The target is a PH (Pleckstrin Homology) domain-containing protein from Actinomycetospora.

Target sequence: MSLQGRIAESGQLAGPMRPEHRAGSVSHHGPGVQAIRRDILEGEQIYGIFGDRHGPTALIGVTNRRVLFMDAAYDDGRVALTSVPLKQIVSCSYITTVDQPVTEATVVGIKVGRNMFEVSCVSPEEAQDVHGLIMWHLIGL

Starting nanobody, numbered sequentially along the chain: QVQLQESGGGLVQAGGSLRLSCAASGNISSFYDAGWYRQAPGKEREFVAAIFLRGSKFYADSVKGRFTISRDNAKNTVYLQMNSLKPEDTAVYYCASTPEGYWGQGTQVTVSS

All structures and outcomes described here are computational predictions, with no experimental measurement behind them.

## Trial 1: T98G

T98G, in the binder's CDR3, is expected to reduce affinity. The threonine rests against W136 and I139 on a target helix, whereas the glycine variant cannot be placed reliably. Removing the side chain probably gives up that packing and loosens the loop. The starting design remains the best so far.

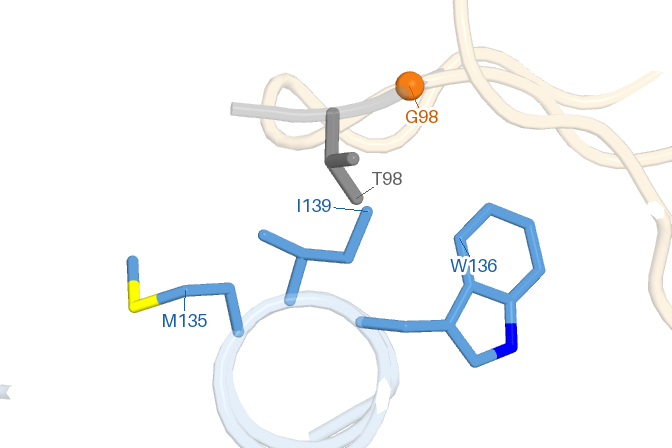
T98G near target M135, W136 and I139, with the old side chain in gray, the new one in orange and target residues in blue. Each close-up shows one of several predicted models, with close polar atoms joined by dashes; some don't hold up in repeat predictions, and the text doesn't count them.

## Trial 2: R54Q

The CDR2 mutation R54Q is computed to be favorable and is carried forward. Arginine forms a salt bridge with target D129, hydrogen-bonds to the backbone of E125, and leans on E125 and Q128. Glutamine trades these for a hydrogen bond to D129. Contacts alone do not explain the gain, though a shorter, neutral side chain may cost less to order and desolvate.

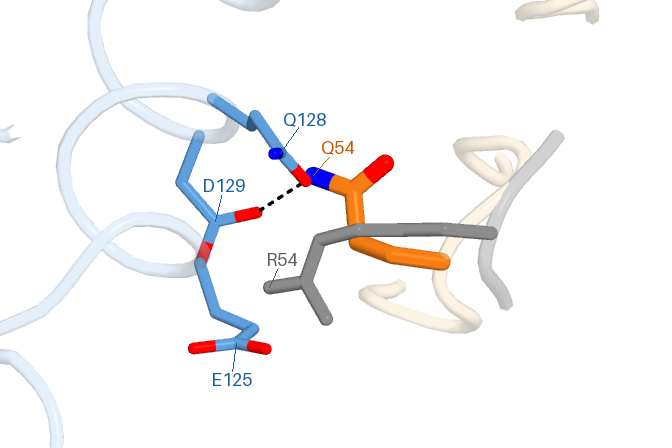
R54Q with target E125, Q128 and D129.

## Trial 3: A50F

A large drop in affinity is expected from A50F in CDR2. The alanine lies directly against target W136, and with phenylalanine no dependable binding mode emerges. The likeliest reading is that a second ring cannot fit in the space the tryptophan occupies. A50 stays.

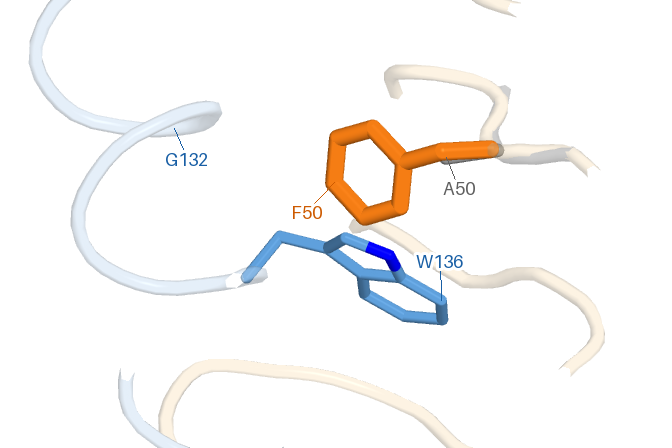
A50F overlaid on the earlier pose, with target G132 and W136.

## Trial 4: F52Y/G101R

Together, F52Y in CDR2 and G101R in CDR3 are computed to be strongly unfavorable. Binder F52 covers target D129, G132 and L133, while G101 only grazes I139. The double mutant has no well-defined pose. Either a buried hydroxyl or a bulky charge beside I139 could be responsible, but this trial cannot separate them. Neither mutation is kept.

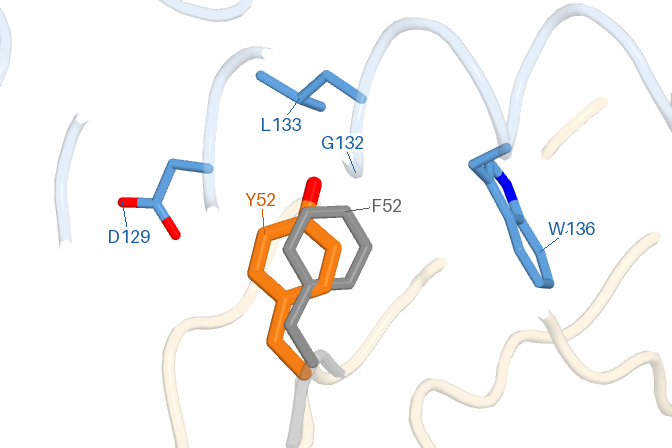
F52Y overlaid on the earlier pose, with target D129, G132, L133 and W136.

## Trial 5: G101A

G101A in CDR3 is expected to enhance affinity. Where glycine hardly reaches target I139, the alanine methyl packs against it. The pose also shifts, and framework Y37 of the binder gains contact with the same isoleucine. A small nonpolar addition seems to complete the hydrophobic surroundings of I139. R54Q/G101A is now the best design so far.

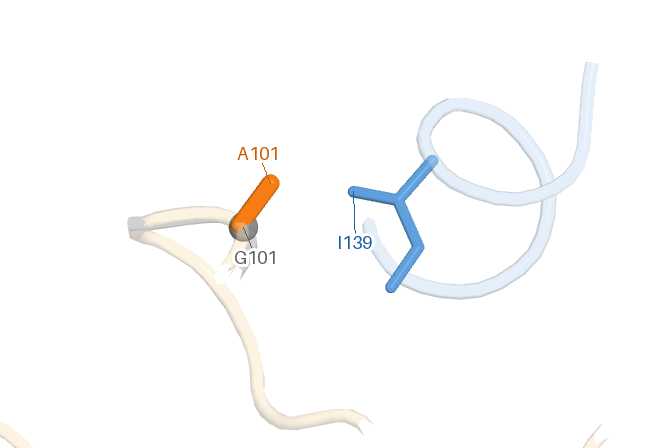
G101A beside target I139, with the old binder overlaid on the new pose.

## Trial 6: F52I

For F52I in CDR2, the computed effect is strongly unfavorable. The phenyl ring spans target D129, G132, L133 and W136, but the isoleucine variant has no trustworthy placement. Glycine leaves a flat patch on a helix, which a ring can probably cover much better than a shorter, branched side chain. F52 is retained.

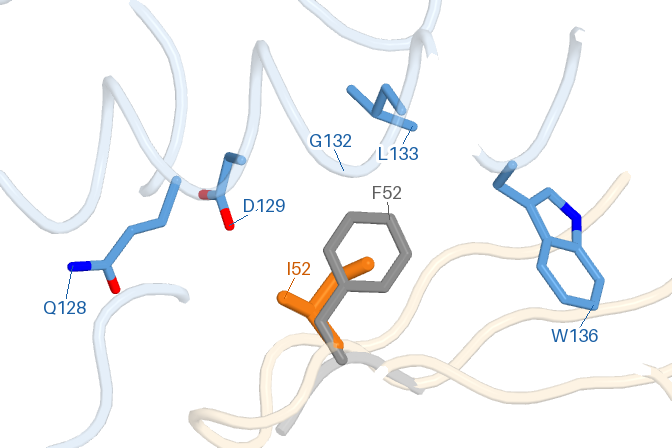
F52I overlaid on the earlier pose, with target Q128, D129, G132, L133 and W136.

## Trial 7: A96M

A96M, at the start of CDR3, is expected to reduce affinity sharply. Alanine contacts target W136, and methionine extends to I139 and G140 as well. The pose shifts, and binder R45 gains a hydrogen bond to the G140 backbone, but binder Y37, A101 and W103 all lose their packing on I139. Methionine apparently makes its own contacts at the expense of a better-fitting cluster, and it is dropped.

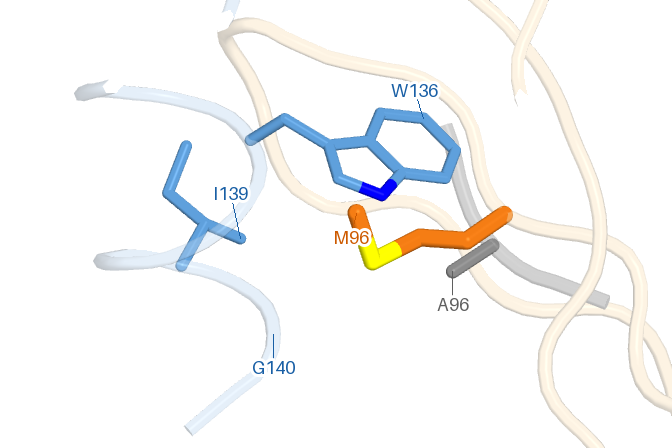
A96M with target W136, I139 and G140.

## Trial 8: T98L

The CDR3 mutation T98L is computed to be highly unfavorable. Threonine's contacts with target W136 and I139 give way to an uncertain pose. Leucine suits these neighbors chemically, so its extra bulk is the more plausible problem. The best design so far is unchanged.

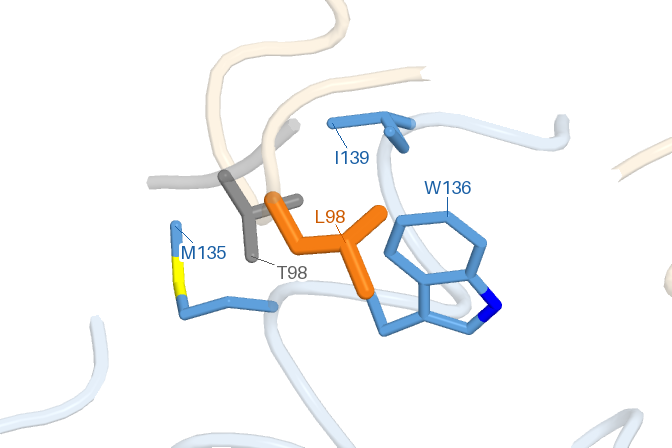
T98L overlaid on the earlier pose, with target M135, W136 and I139.

## Trial 9: G35M

G35M in CDR1 is expected to reduce affinity greatly. The glycine makes only marginal contact with target W136, and the methionine variant does not settle into a clear pose. Glycine's contribution may be the room it leaves for the tryptophan, which a long side chain would take away. G35 stays.

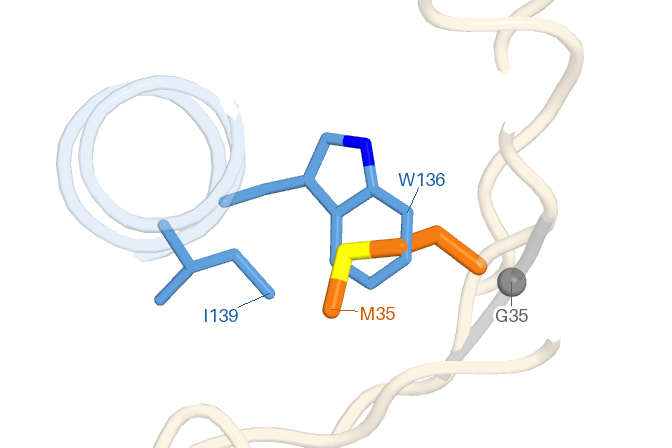
G35M overlaid on the earlier pose, with target W136 and I139.

## Trial 10: T98I

With T98I in CDR3, the computed result is very unfavorable. Isoleucine keeps the branching of threonine, which sits against target W136 and I139, yet no reliable complex is predicted. Like leucine, it is larger and lacks a hydroxyl, suggesting that this position needs something small and perhaps polar. It is not kept.

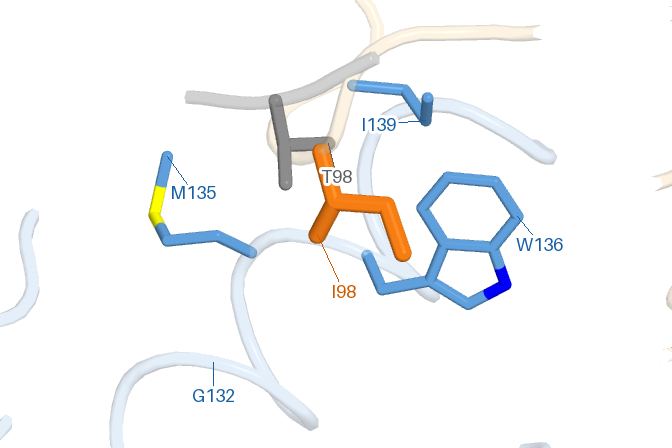
T98I overlaid on the earlier pose, with target G132, M135, W136 and I139.

## Trial 11: S97W

Affinity is expected to fall with S97W in CDR3. Serine brushes target W136 and I139, and the much larger tryptophan merely brushes W136. The pose moves, costing binder Y37 a hydrogen bond to W136 and its packing on I139. The ring seems to disturb the interface without contributing to it, so S97 remains.

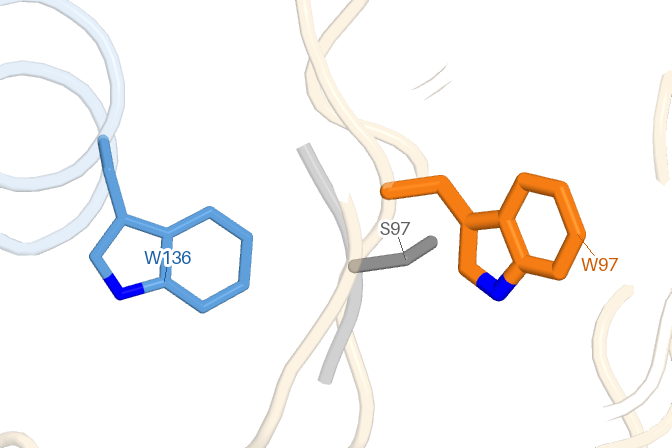
S97W with target W136.

## Trial 12: D33N/T98S

The pair D33N/T98S, in CDR1 and CDR3 respectively, is computed to be favorable. Binder D33 lightly touches target G132, and asparagine adds an equally faint contact with W136. Serine preserves threonine's packing on W136 and I139, while neighboring binder P99 gains contact with target M135. Losing a charge near the interface may help, as may trimming a methyl so that the loop sits closer, but neither mutation was tried alone. Both join the best design so far.

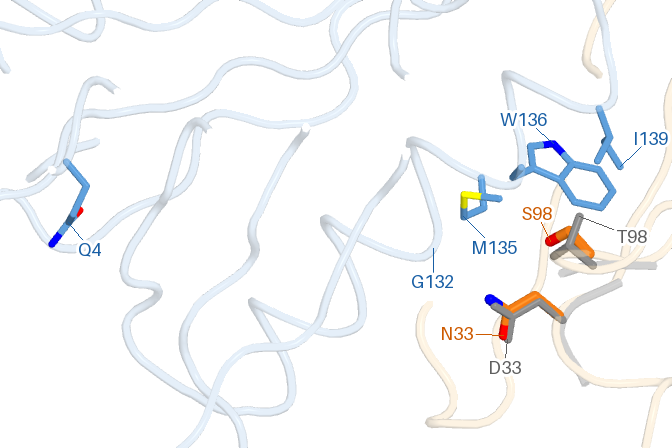
D33N/T98S with target Q4, G132, M135, W136 and I139.

## Trial 13: S56Q

S56Q in CDR2 is expected to reduce affinity substantially. The serine hydroxyl hydrogen-bonds to target D129, and the glutamine variant yields no convincing pose. Glutamine can also donate hydrogen bonds, but it is probably too long to do so in the same geometry. S56 is retained.

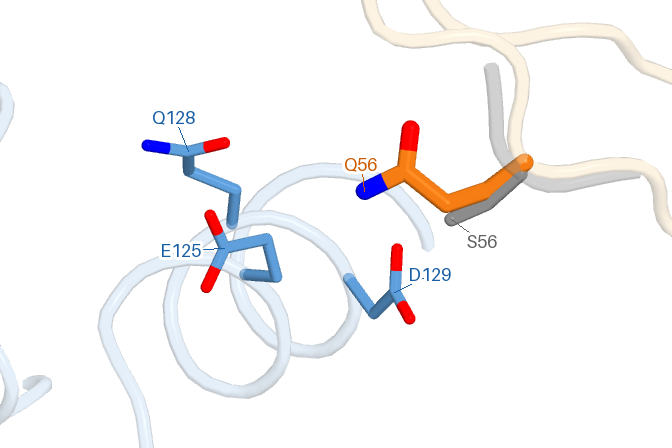
S56Q overlaid on the earlier pose, with target E125, Q128 and D129.

## Trial 14: Q54M

Q54M in CDR2 is computed to be markedly unfavorable. Glutamine packs against target Q128 and hydrogen-bonds to D129, whereas methionine only skims Q128. A new hydrogen bond from binder S56 to target R22 does not compensate. Both arginine and glutamine offer D129 a polar partner, and methionine's inability to do so probably accounts for the loss. Q54 stays.

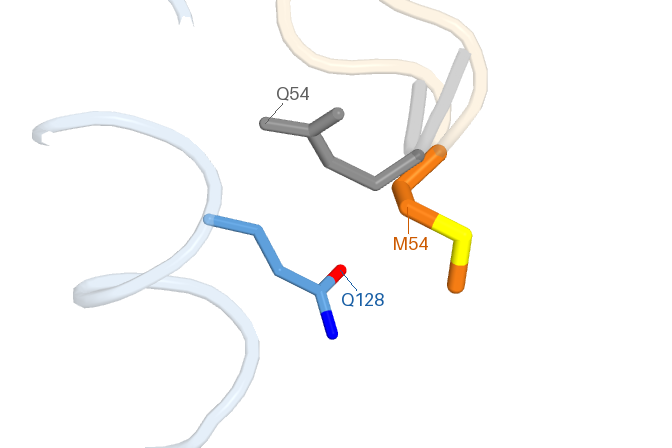
Q54M beside target Q128, with the old binder overlaid on the new pose.

## Trial 15: F58V

A steep reduction in affinity is expected for F58V in CDR2. Phenylalanine lies over target D129 and L133, and with valine the binder's placement becomes uncertain. Valine is probably too short to cover the leucine, so the mutation is discarded.

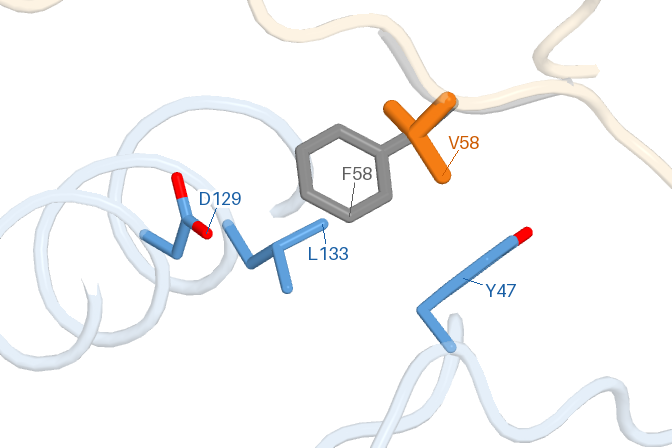
F58V overlaid on the earlier pose, with target Y47, D129 and L133.

## The final design

The best design overall comes from trial 12 and carries D33N/R54Q/T98S/G101A. Its interface is confidently modelled, and its predicted affinity is far better than that of the starting nanobody.

Final sequence: QVQLQESGGGLVQAGGSLRLSCAASGNISSFYNAGWYRQAPGKEREFVAAIFLQGSKFYADSVKGRFTISRDNAKNTVYLQMNSLKPEDTAVYYCASSPEAYWGQGTQVTVSS

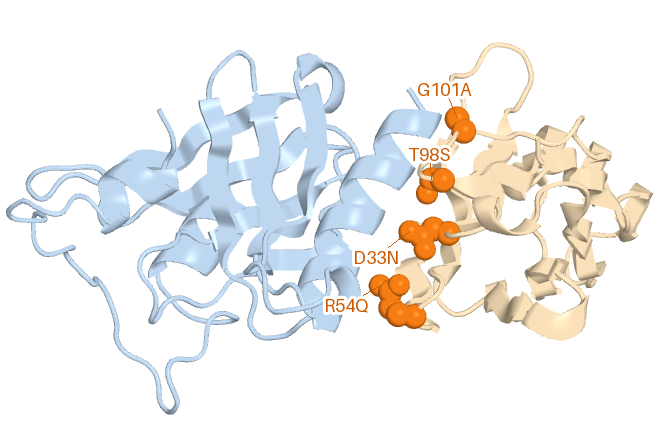
The whole final complex, with the target in pale blue, the binder in pale orange and side chains that differ from the start as orange spheres.

## What this target wants

The predictions favor a binder that fits closely around target W136 and I139. Binder Y37 hydrogen-bonds to W136 and packs against both residues, F47 contacts target Y47, W136 and H137, and W103 covers I139 and G140. These framework aromatics were never varied, so their importance is inferred from contacts. The same holds for binder Y59 and D61, which hydrogen-bond to target Q45.

Around W136 and I139, the favored binder side chains are small: glycine at 35, alanine at 50, 96 and 101, and serine at 97. Position 98 appears to suit serine or threonine, with serine tested only alongside N33. Earlier on the helix, the predictions favor phenylalanines at binder positions 52 and 58 over target L133, and neutral hydrogen-bond donors of suitable length, Q54 and S56, facing target D129.

The changes to avoid, on these predictions, are adding bulk beside W136, removing the side chain at 98, swapping either CDR2 phenylalanine for a smaller branched residue, and disturbing the hydrogen bonds to D129.